The target is peptide deformylase from Myxococcota.

Target sequence: MAIHTILQYPDQRLRQEAAPIETITPEIHQLIDDMAETMYSASGAGLAATQIGKPLQLFLVDTAEEHQKSDLRTFINPVILSKEGVINSTEGCLSFPGARVNIDRAASIVVQAQDRQGNAFELTASGFLAIAIQHEYDHLTGTLIIDRVGPLQKRMLHRKMITRSVNHSTNQYPNHVVGISRAFM

Starting minibinder sequence: MSERIREARRRALERRRQLAAVGLPPDFWRSDEFPEALERLLAAGALSPEQAEFFRRLLRERQ

This is the structural model for those sequences.
């Protein structure tokens, strides 16, 4: 029972505004653990509670490289205080399986949140960690990667996701797509 | 972190490595395109026997 279904676009529950977590209860700790197992089982580097149908201000990230020990981080009631610079990222999302889009993100951010123990912290993040935090933060207000691309890419991605259950797969991956896979969030 | 979570991470890293070896993104195995892409790779002779078995198992287990 530790694995939750990850909601896929266009499920309208992905658009819900997340509510603050007032009290970190044993049920919240269990949810965090379930989300961690769910995130890893889906090959993700991040997961927001909204993506499993829990509209709570909670997300996890782990941006550790493959050869590094895990670096799982919990963000409860997060607030991004500042953004600096611009970096273009290539992002996937667990709610858009198989899709990748290019999005401009802040290159550096300062975020405040609580950890799983309820201790407030402030973090300055850059690089992939900053990208991952901004991605998961968007989920808490129902903002999705399809909202951050231009009109043509938006229509193409929408159409791709709408036709997934009909199985009109004319999109072939006939050979390798050589590239560094950015983690999915 | 519990052993179940650590094991989930280890399995995810193995999937990522196997997908990367054939040029596919880490979450591609979750997409609707994966079954057909696997069939095409098999037909083209593009997979070792070990890769083919890994991806066949992954497809079975994603249910």
């Amino acid at each position: 029972m530790a694995i939750h279904t990850i909601l896929q676009y266009p499920d309208q529950r992905l658009r819900q505004e997340a509510a603050p977590i007032e009290t970190i209860t044993p049920e919240i700790h269990q949810l965090i653990d379930d989300m961690a197992e769910t995130m890893y089982s889906a090959s993700g580097a991040g997961l927001a509670a909204t993506q499993i149908g829990k509209p709570l201000q909670l997300f996890l990230v782990d941006t550790a490289e493959e050869h590094q020990k895990s670096d799982l981080r919990t963000f409860i009631n997060p607030v991004i205080l500042s953004k600096e610079g611009v970096i273009n990222s290539t992002e996937g999302c667990l709610s858009f399986p198989g899709a990748r889009v290019n999005i401009d993100r802040a290159a550096s951010i300062v975020v405040q949140a609580q950890d799983r123990q309820g201790n407030a912290f402030e973090l300055t993040a850059s690089g992939f960690l900053a990208i991952a935090i901004q991605h998961e933060y968007d989920h808490l207000t129902g903002t999705l990667i399809i909202d951050r691309v231009g009109p043509l890419q938006k229509r193409m991605l929408h159409r791709k996701m709408i036709t997934r259950s009909v199985n009109h797969s004319t999109n072939q991956y006939p050979n390798h797509v050589v590239g560094i896979s950015r983690a999915f969030m | 972190m519990s052993e179940r979570i650590r094991e989930a991470r280890r399995r995810a890293l193995e999937r990522r490595r196997q997908l990367a070896a054939v040029g596919l993104p880490p979450d591609f195995w979750r997409s609707d395109e994966f079954p057909e892409a696997l069939e095409r790779l098999l037909a083209a002779g593009a997979l070792s026997p070990e890769q083919a078995e890994f991806f066949r198992r992954l497809l079975r287990e994603r249910q």

Every structure and binding outcome here is a computational prediction, not a measurement.

Mutant L13A brings a predicted loss in affinity relative to the starting design, which is the first baseline. Leu13, in the binder's first helix, rests against the target's Glu66, and alanine still reaches that residue. Other contacts rearrange, and the binder's Arg15 and Trp29 lose hydrogen bonds to the target's Tyr40 backbone and Ser43, respectively. A methyl group probably covers too little of Glu66 to seat the helix as well. Leucine stays.

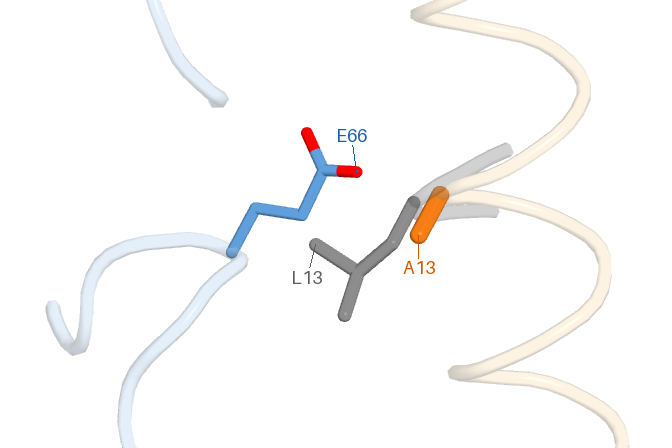
L13A beside the target's Glu66, with the old side chain in gray, the new one in orange and the target in blue. These views use one predicted model apiece and draw its polar contacts as dashes; the text follows the consensus of the predictions, so the two can differ.

For the A12L+R40I mutant, predicted affinity declines sharply. In the baseline, the binder's Ala12 only grazes the target's Tyr40 and Ser43, while Arg40, in the binder's second helix, has no lasting contact with the target. The mutant cannot be placed reliably on the target, so there are no new contacts to explain the loss, and neither edit can be singled out. Both are dropped.

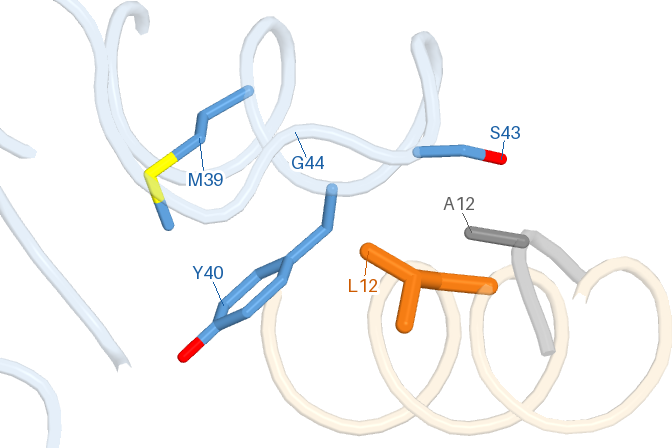
A12L with the target's Met39, Tyr40, Ser43 and Gly44.

Computed affinity following D27F+E33G turns out much lower. Asp27, in the binder's loop, lightly brushes the target's Ala42, Cys93, Pro97 and Gly98, and Glu33, in its second helix, lies at the edge of the target's Lys160, Arg164 and Tyr173. The mutant has no dependable binding position. Removing two negative charges, adding a bulky ring and putting a flexible glycine in a helix could each contribute. The baseline stands.

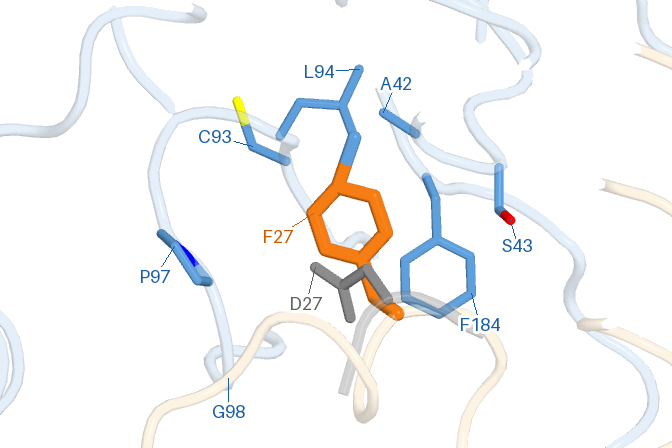
D27F among the target's Ala42, Cys93, Pro97, Gly98 and Phe184.

Mutant P26K, modelled against the target, shows a loss in affinity. Pro26 in the binder's loop leans on the target's Ser181, whereas lysine finds no steady partner. The binder shifts: its Arg15 and Trp29 lose hydrogen bonds to the target's Tyr40 backbone and Ser43, and its Arg30 leaves the target's Pro97. Proline restricts the backbone, so it may hold the loop in a shape that serves its neighbours. It is retained.

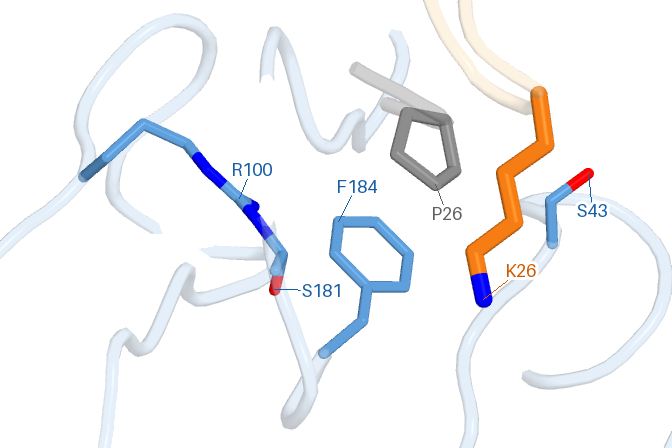
P26K with the target's Ser43, Arg100, Ser181 and Phe184.

If A12L+R30L is introduced into the binder, binding is predicted to weaken. Leu12 settles against the target's Tyr40 and Ser43, which alanine hardly reaches. In the baseline loop, however, Arg30 lies along the target's Ala42, Leu94 and Pro97 and donates a hydrogen bond to the Leu94 backbone. Leu30 cannot make that bond and only skims Ala42, and the binder moves. Losing the arginine plausibly outweighs the added contact at position 12, though the pair does not separate the two effects. Neither edit is kept.

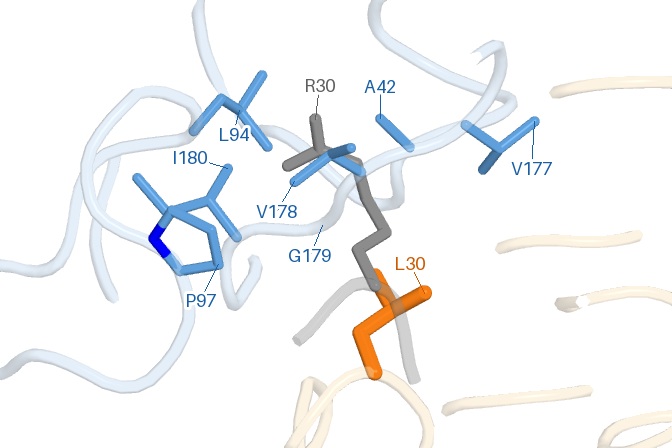
R30L with target residues including Ala42, Leu94 and Pro97.

Swap in R9H and the design ends up a far weaker binder in the prediction. Arg9, in the first helix, lies against the target's Tyr40 and Ser70, forms a salt bridge with Asp62 and hydrogen-bonds to the Gln68 backbone. With histidine, no convincing bound arrangement emerges. Histidine is shorter and mostly uncharged, which suggests that this site depends on arginine's reach and its charged, hydrogen-bonding tip. Arg9 remains.

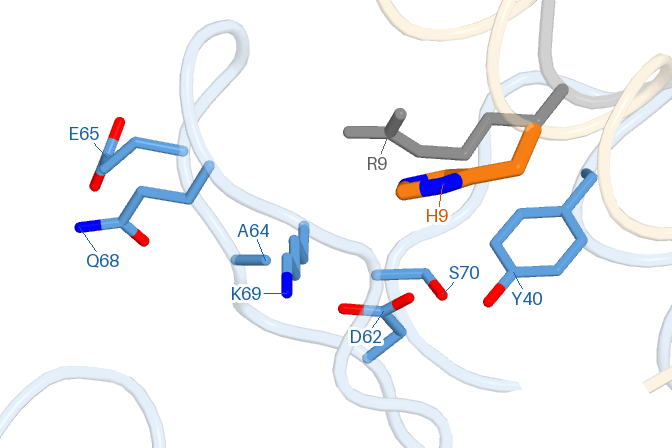
R9H among the target's Tyr40, Asp62, Gln68 and Ser70.

Mutant D27S brings a large predicted loss in affinity. Serine trades the light contacts of the binder's Asp27 for a closer one with the target's Phe184, and the binder shifts. Its Trp29 comes away from the target's Ala42 and Ser43, and its Arg30 from the target's Pro97. Aspartate may therefore matter mainly by organizing the loop around it, and it stays in place.

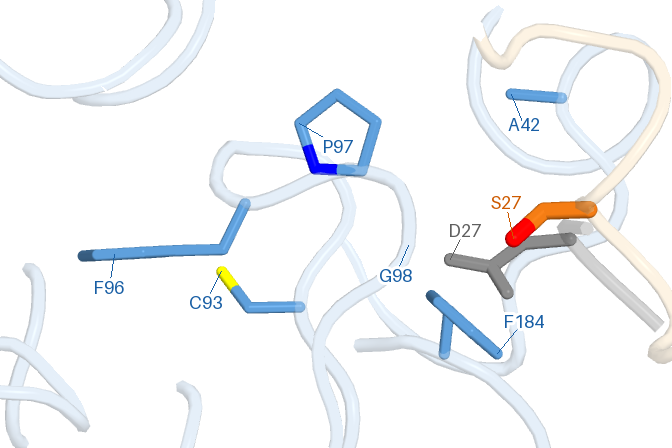
D27S near the target's Ala42, Cys93, Pro97 and Phe184.

For the D27G mutant, computed affinity declines. Glycine makes only glancing contact with the target's Ser43, and the binder's Arg15 loses its hydrogen bonds to that residue and to the target's Tyr40 backbone. The cost is smaller than with serine, but again it appears away from the edited position. A residue with little direct contact can evidently still be hard to replace, and the starting design remains the baseline.

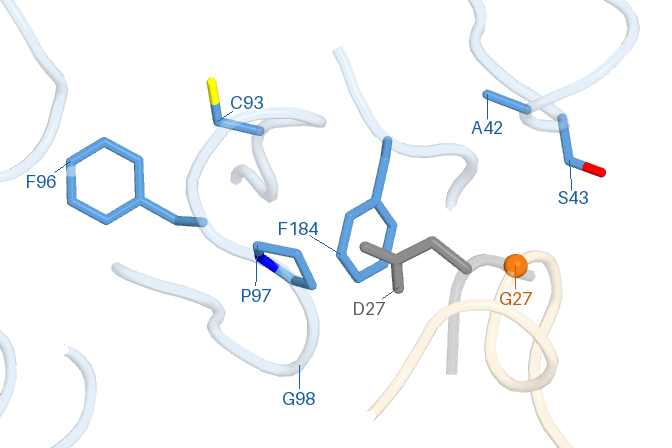
D27G near the target's Ala42, Ser43, Pro97 and Gly98.

Predicted affinity following L13F+E36H turns out higher. Where the binder's Leu13 meets only the target's Glu66, phenylalanine spreads across Glu65 and Glu66. In the second helix, His36 gives up the hydrogen bond from Glu36 to the target's Ser169 and just brushes Tyr173. The binder resettles, and its Arg9 gains a hydrogen bond to the target's Glu65 backbone. A broad ring covering the nonpolar stems of the glutamates would fit the earlier loss with alanine, but His36 may also contribute. Both edits enter the new baseline.

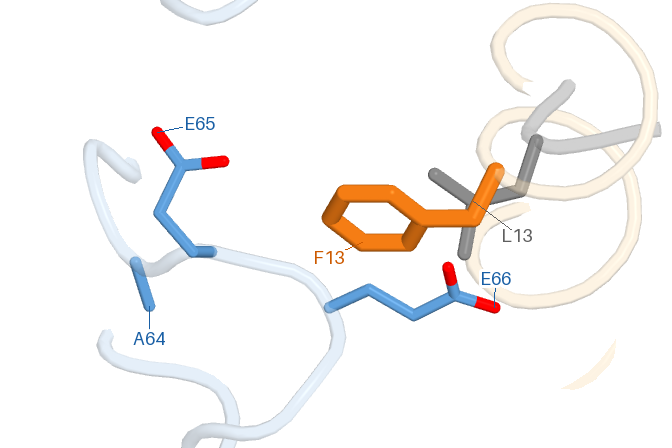
L13F beside the target's Ala64, Glu65 and Glu66.

Mutant R4F, modelled against the target, shows a large loss in affinity from this new baseline. Arg4, near the start of the binder's first helix, touches the target's Met1 and Glu37 and forms a salt bridge with the latter. Phenylalanine keeps both neighbours but cannot pair with the charge, and the binder shifts. Contact alone seems a poor substitute for the salt bridge, so arginine stays.

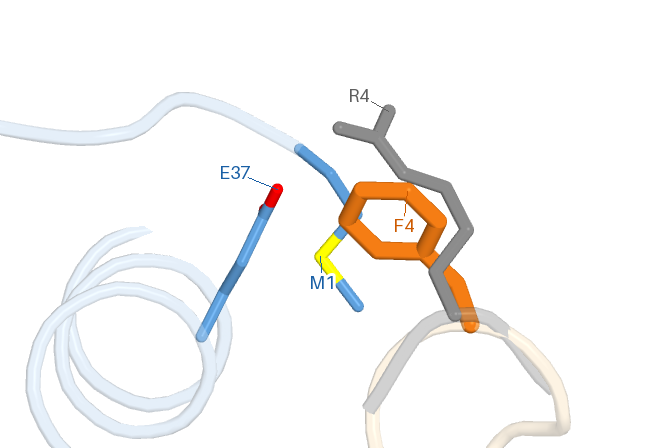
R4F with the target's Met1 and Glu37.

If R30Y+L41E is introduced, binding is expected to weaken greatly. Tyr30 loses the loop arginine's hold on the target's Ala42, Leu94 and Pro97, including the backbone hydrogen bond, and only grazes the target's Ile6. Position 41, in the binder's second helix, has no stable target contact as either leucine or glutamate, although a new charge there could disturb the binder's own fold. The lost arginine contacts are the more visible explanation. Both edits are discarded.

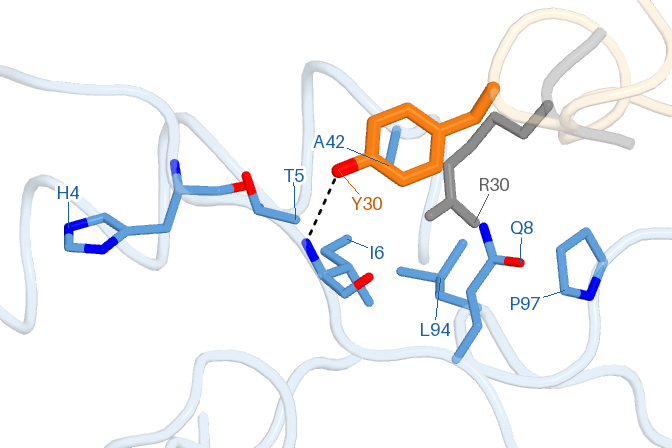
R30Y with the target's Ile6, Ala42, Leu94 and Pro97.

Swap in R9K and the modelled binder ends up much weaker. Lysine preserves the positive charge, still meets the target's Tyr40 and hydrogen-bonds to Ser70. It loses the salt bridge with the target's Asp62 and the backbone bonds to Glu65 and Gln68. As the binder slides, it picks up contacts with the target's Ser41, but its Ile5 and Phe13 lose some of theirs. Together with the histidine result, this suggests that the site needs arginine's flat guanidinium group, which can bond in several directions at once. Arg9 is kept.

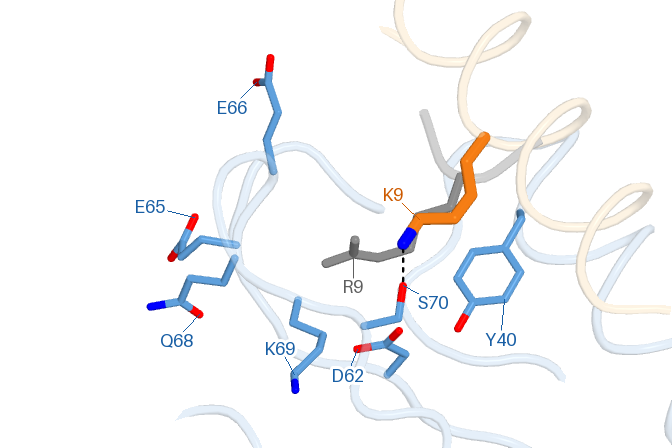
R9K among the target's Tyr40, Asp62, Glu65, Gln68 and Ser70.

Mutant R40H gives roughly the same predicted affinity as the baseline. The binder's Arg40 has only a faint contact with the target's Asn175, and histidine has no persistent one. The binder moves and its Asp27 comes against the target's Phe184, with no clear net benefit. This second-helix position appears to add little directly to the interface, and the edit is not carried forward.

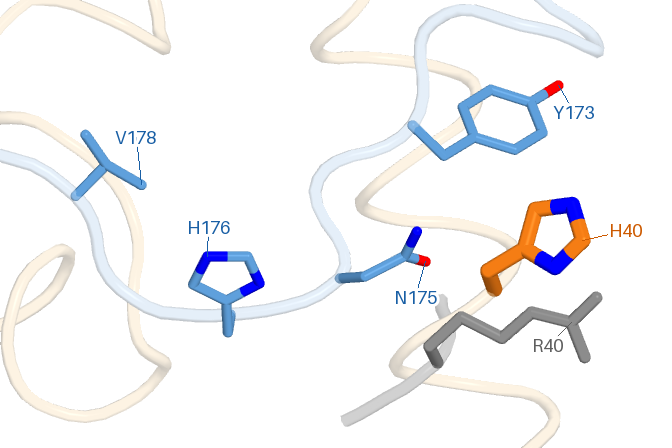
R40H near the target's Tyr173, Asn175, His176 and Val178.

For the R30M+D32Q mutant, predicted affinity declines. Both edits remove a charge from the binder's loop. Met30 keeps contact with the target's Ala42 but lets go of Leu94 and Pro97. Asp32 has a salt bridge with the target's Arg164 and a hydrogen bond to His168, whereas Gln32 scarcely reaches Arg164. The binder shifts, and its Trp29 loses the hydrogen bond to the target's Ser43. New contacts from the binder's Ala12 and Ser31 apparently cannot replace these polar links. The loss cannot be divided between the edits, and neither is adopted.

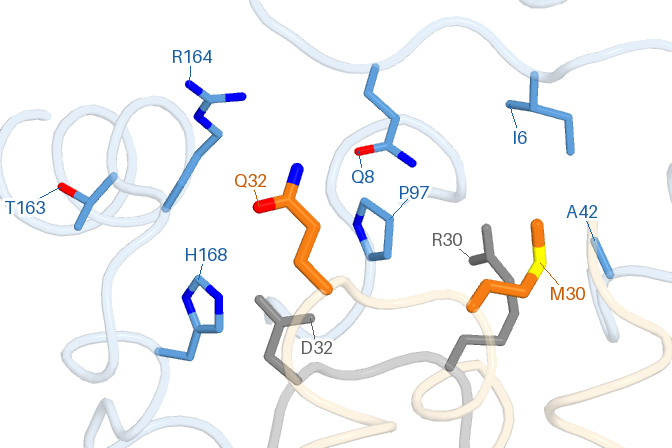
R30M+D32Q with the target's Ala42, Pro97, Arg164 and His168.

Computed affinity following R15F+S31T turns out lower. Arg15, in the first helix, hydrogen-bonds to the target's Ser43 and to the backbone of Tyr40 and Ser41. Phenylalanine has no side-chain donors and merely skims Ser41. In the loop, Thr31 sits more firmly on the target's Pro97 than serine does, but the binder shifts and its Trp29 again loses its bond to the target's Ser43. The missing arginine bonds are the likeliest cause, though the edits are not tested apart. The baseline is unchanged.

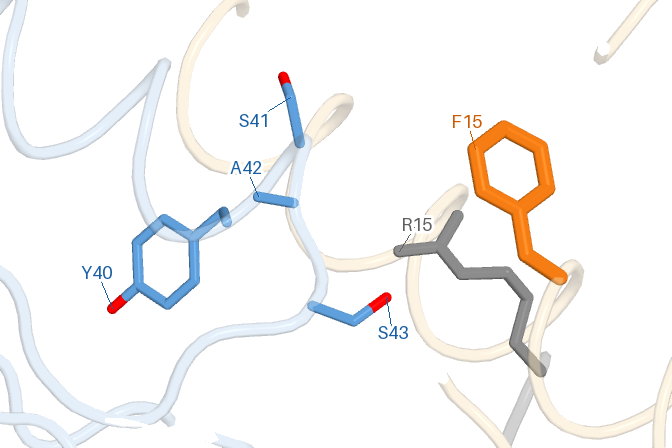
R15F beside the target's Tyr40, Ser41, Ala42 and Ser43.

Mutant A12Y, modelled against the target, shows a gain in affinity. Ala12 in the first helix is too short to do more than graze the target's Tyr40 and Ser43, while tyrosine lies firmly against both. The backbone of the binder's Pro26 also gains a hydrogen bond to that serine. The ring seems to fill spare room without displacing the binder, and because this is a single edit, the gain can be assigned to it. A12Y joins L13F and E36H in the baseline.

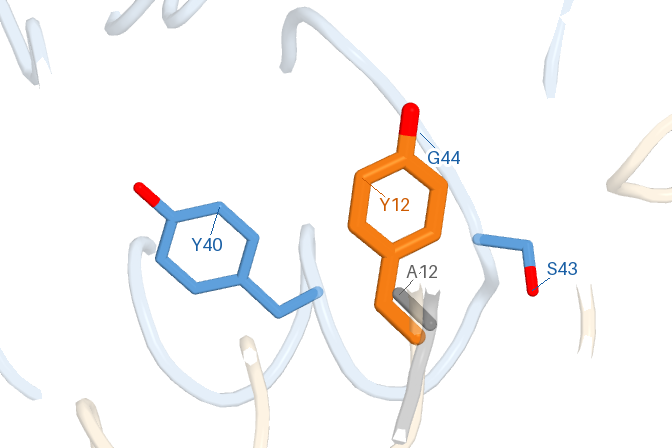
A12Y with the target's Tyr40, Ser43 and Gly44.

If F28Y is introduced, binding is predicted to stay about the same. In the current baseline, the loop residue Phe28 has no sustained contact with the target. Tyrosine adds a hydroxyl and comes just within reach of the target's Gly98 and Tyr173, but forms no hydrogen bond with them. Such a marginal contact probably offers little, and phenylalanine is retained.

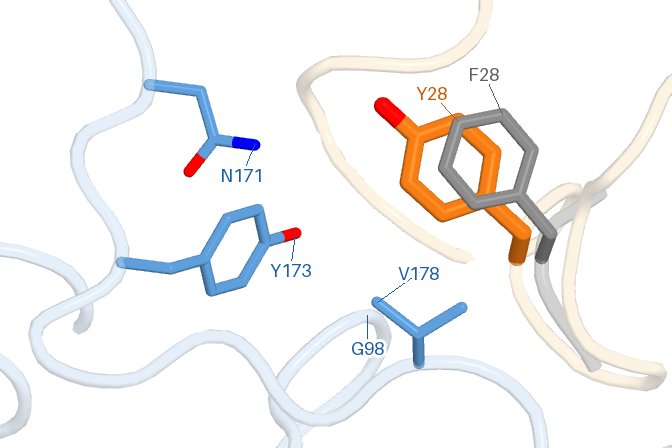
F28Y near the target's Gly98, Asn171, Tyr173 and Val178.

Swap in Y12R+F13A and the design ends up a far weaker predicted binder. The pair removes adjacent rings from the first helix: Tyr12, which covers the target's Tyr40 and Ser43, and Phe13, which covers Glu65 and Glu66. The mutant's placement is too uncertain for its contacts to be read. Losing both surfaces is a reasonable explanation, though the new charge could also play a part. Neither edit is kept.

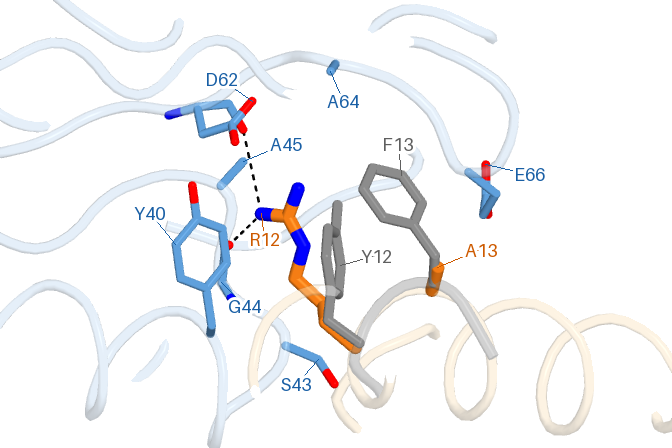
Y12R+F13A with the target's Tyr40, Ser43, Asp62 and Glu66.

The best design overall carries A12Y+L13F+E36H. It is predicted to bind far better than the starting design, and its interface is modelled with confidence.

Final sequence: MSERIREARRRYFERRRQLAAVGLPPDFWRSDEFPHALERLLAAGALSPEQAEFFRRLLRERQ

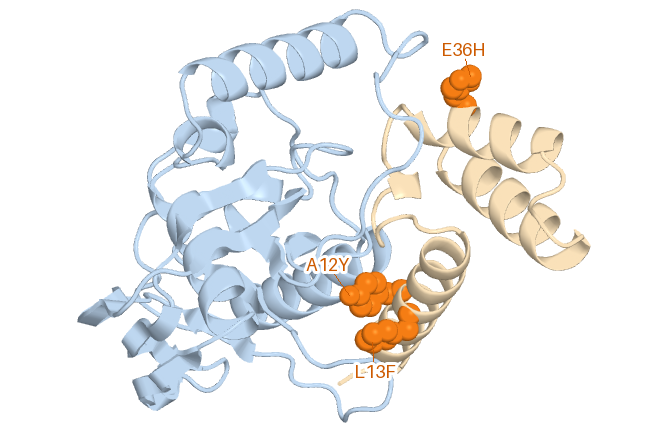
The final complex, with the target in pale blue, the binder in pale orange and the side chains that differ from the start as orange spheres.

The predictions favor a binder whose first helix combines arginines with aromatic rings. Arg4 pairs with the target's Glu37, Arg9 pairs with its Asp62, and Arg15 hydrogen-bonds to its Ser43 and nearby backbone. Among these, the binder's Ile5 supplies nonpolar contact with the target helix from Asp33 to Tyr40. Tyr12 fills the space by the target's Tyr40 and Ser43, and Phe13 covers its Glu65 and Glu66, although the benefit of Phe13 is never separated from that of His36.

In the binder's loop, the predictions favor keeping Pro26 and Asp27, probably for shape, with Trp29 against the target's Ala42 and Ser43. Paired edits also point to arginine at position 30, to reach the target's Leu94 backbone, and aspartate at position 32, to pair with its Arg164. Histidine at binder position 40 and tyrosine at 28 make little difference. The changes to avoid are shrinking the side chain at position 13, disturbing the start of the loop, and replacing an interface arginine with a side chain that keeps its bulk or charge but cannot make its bonds.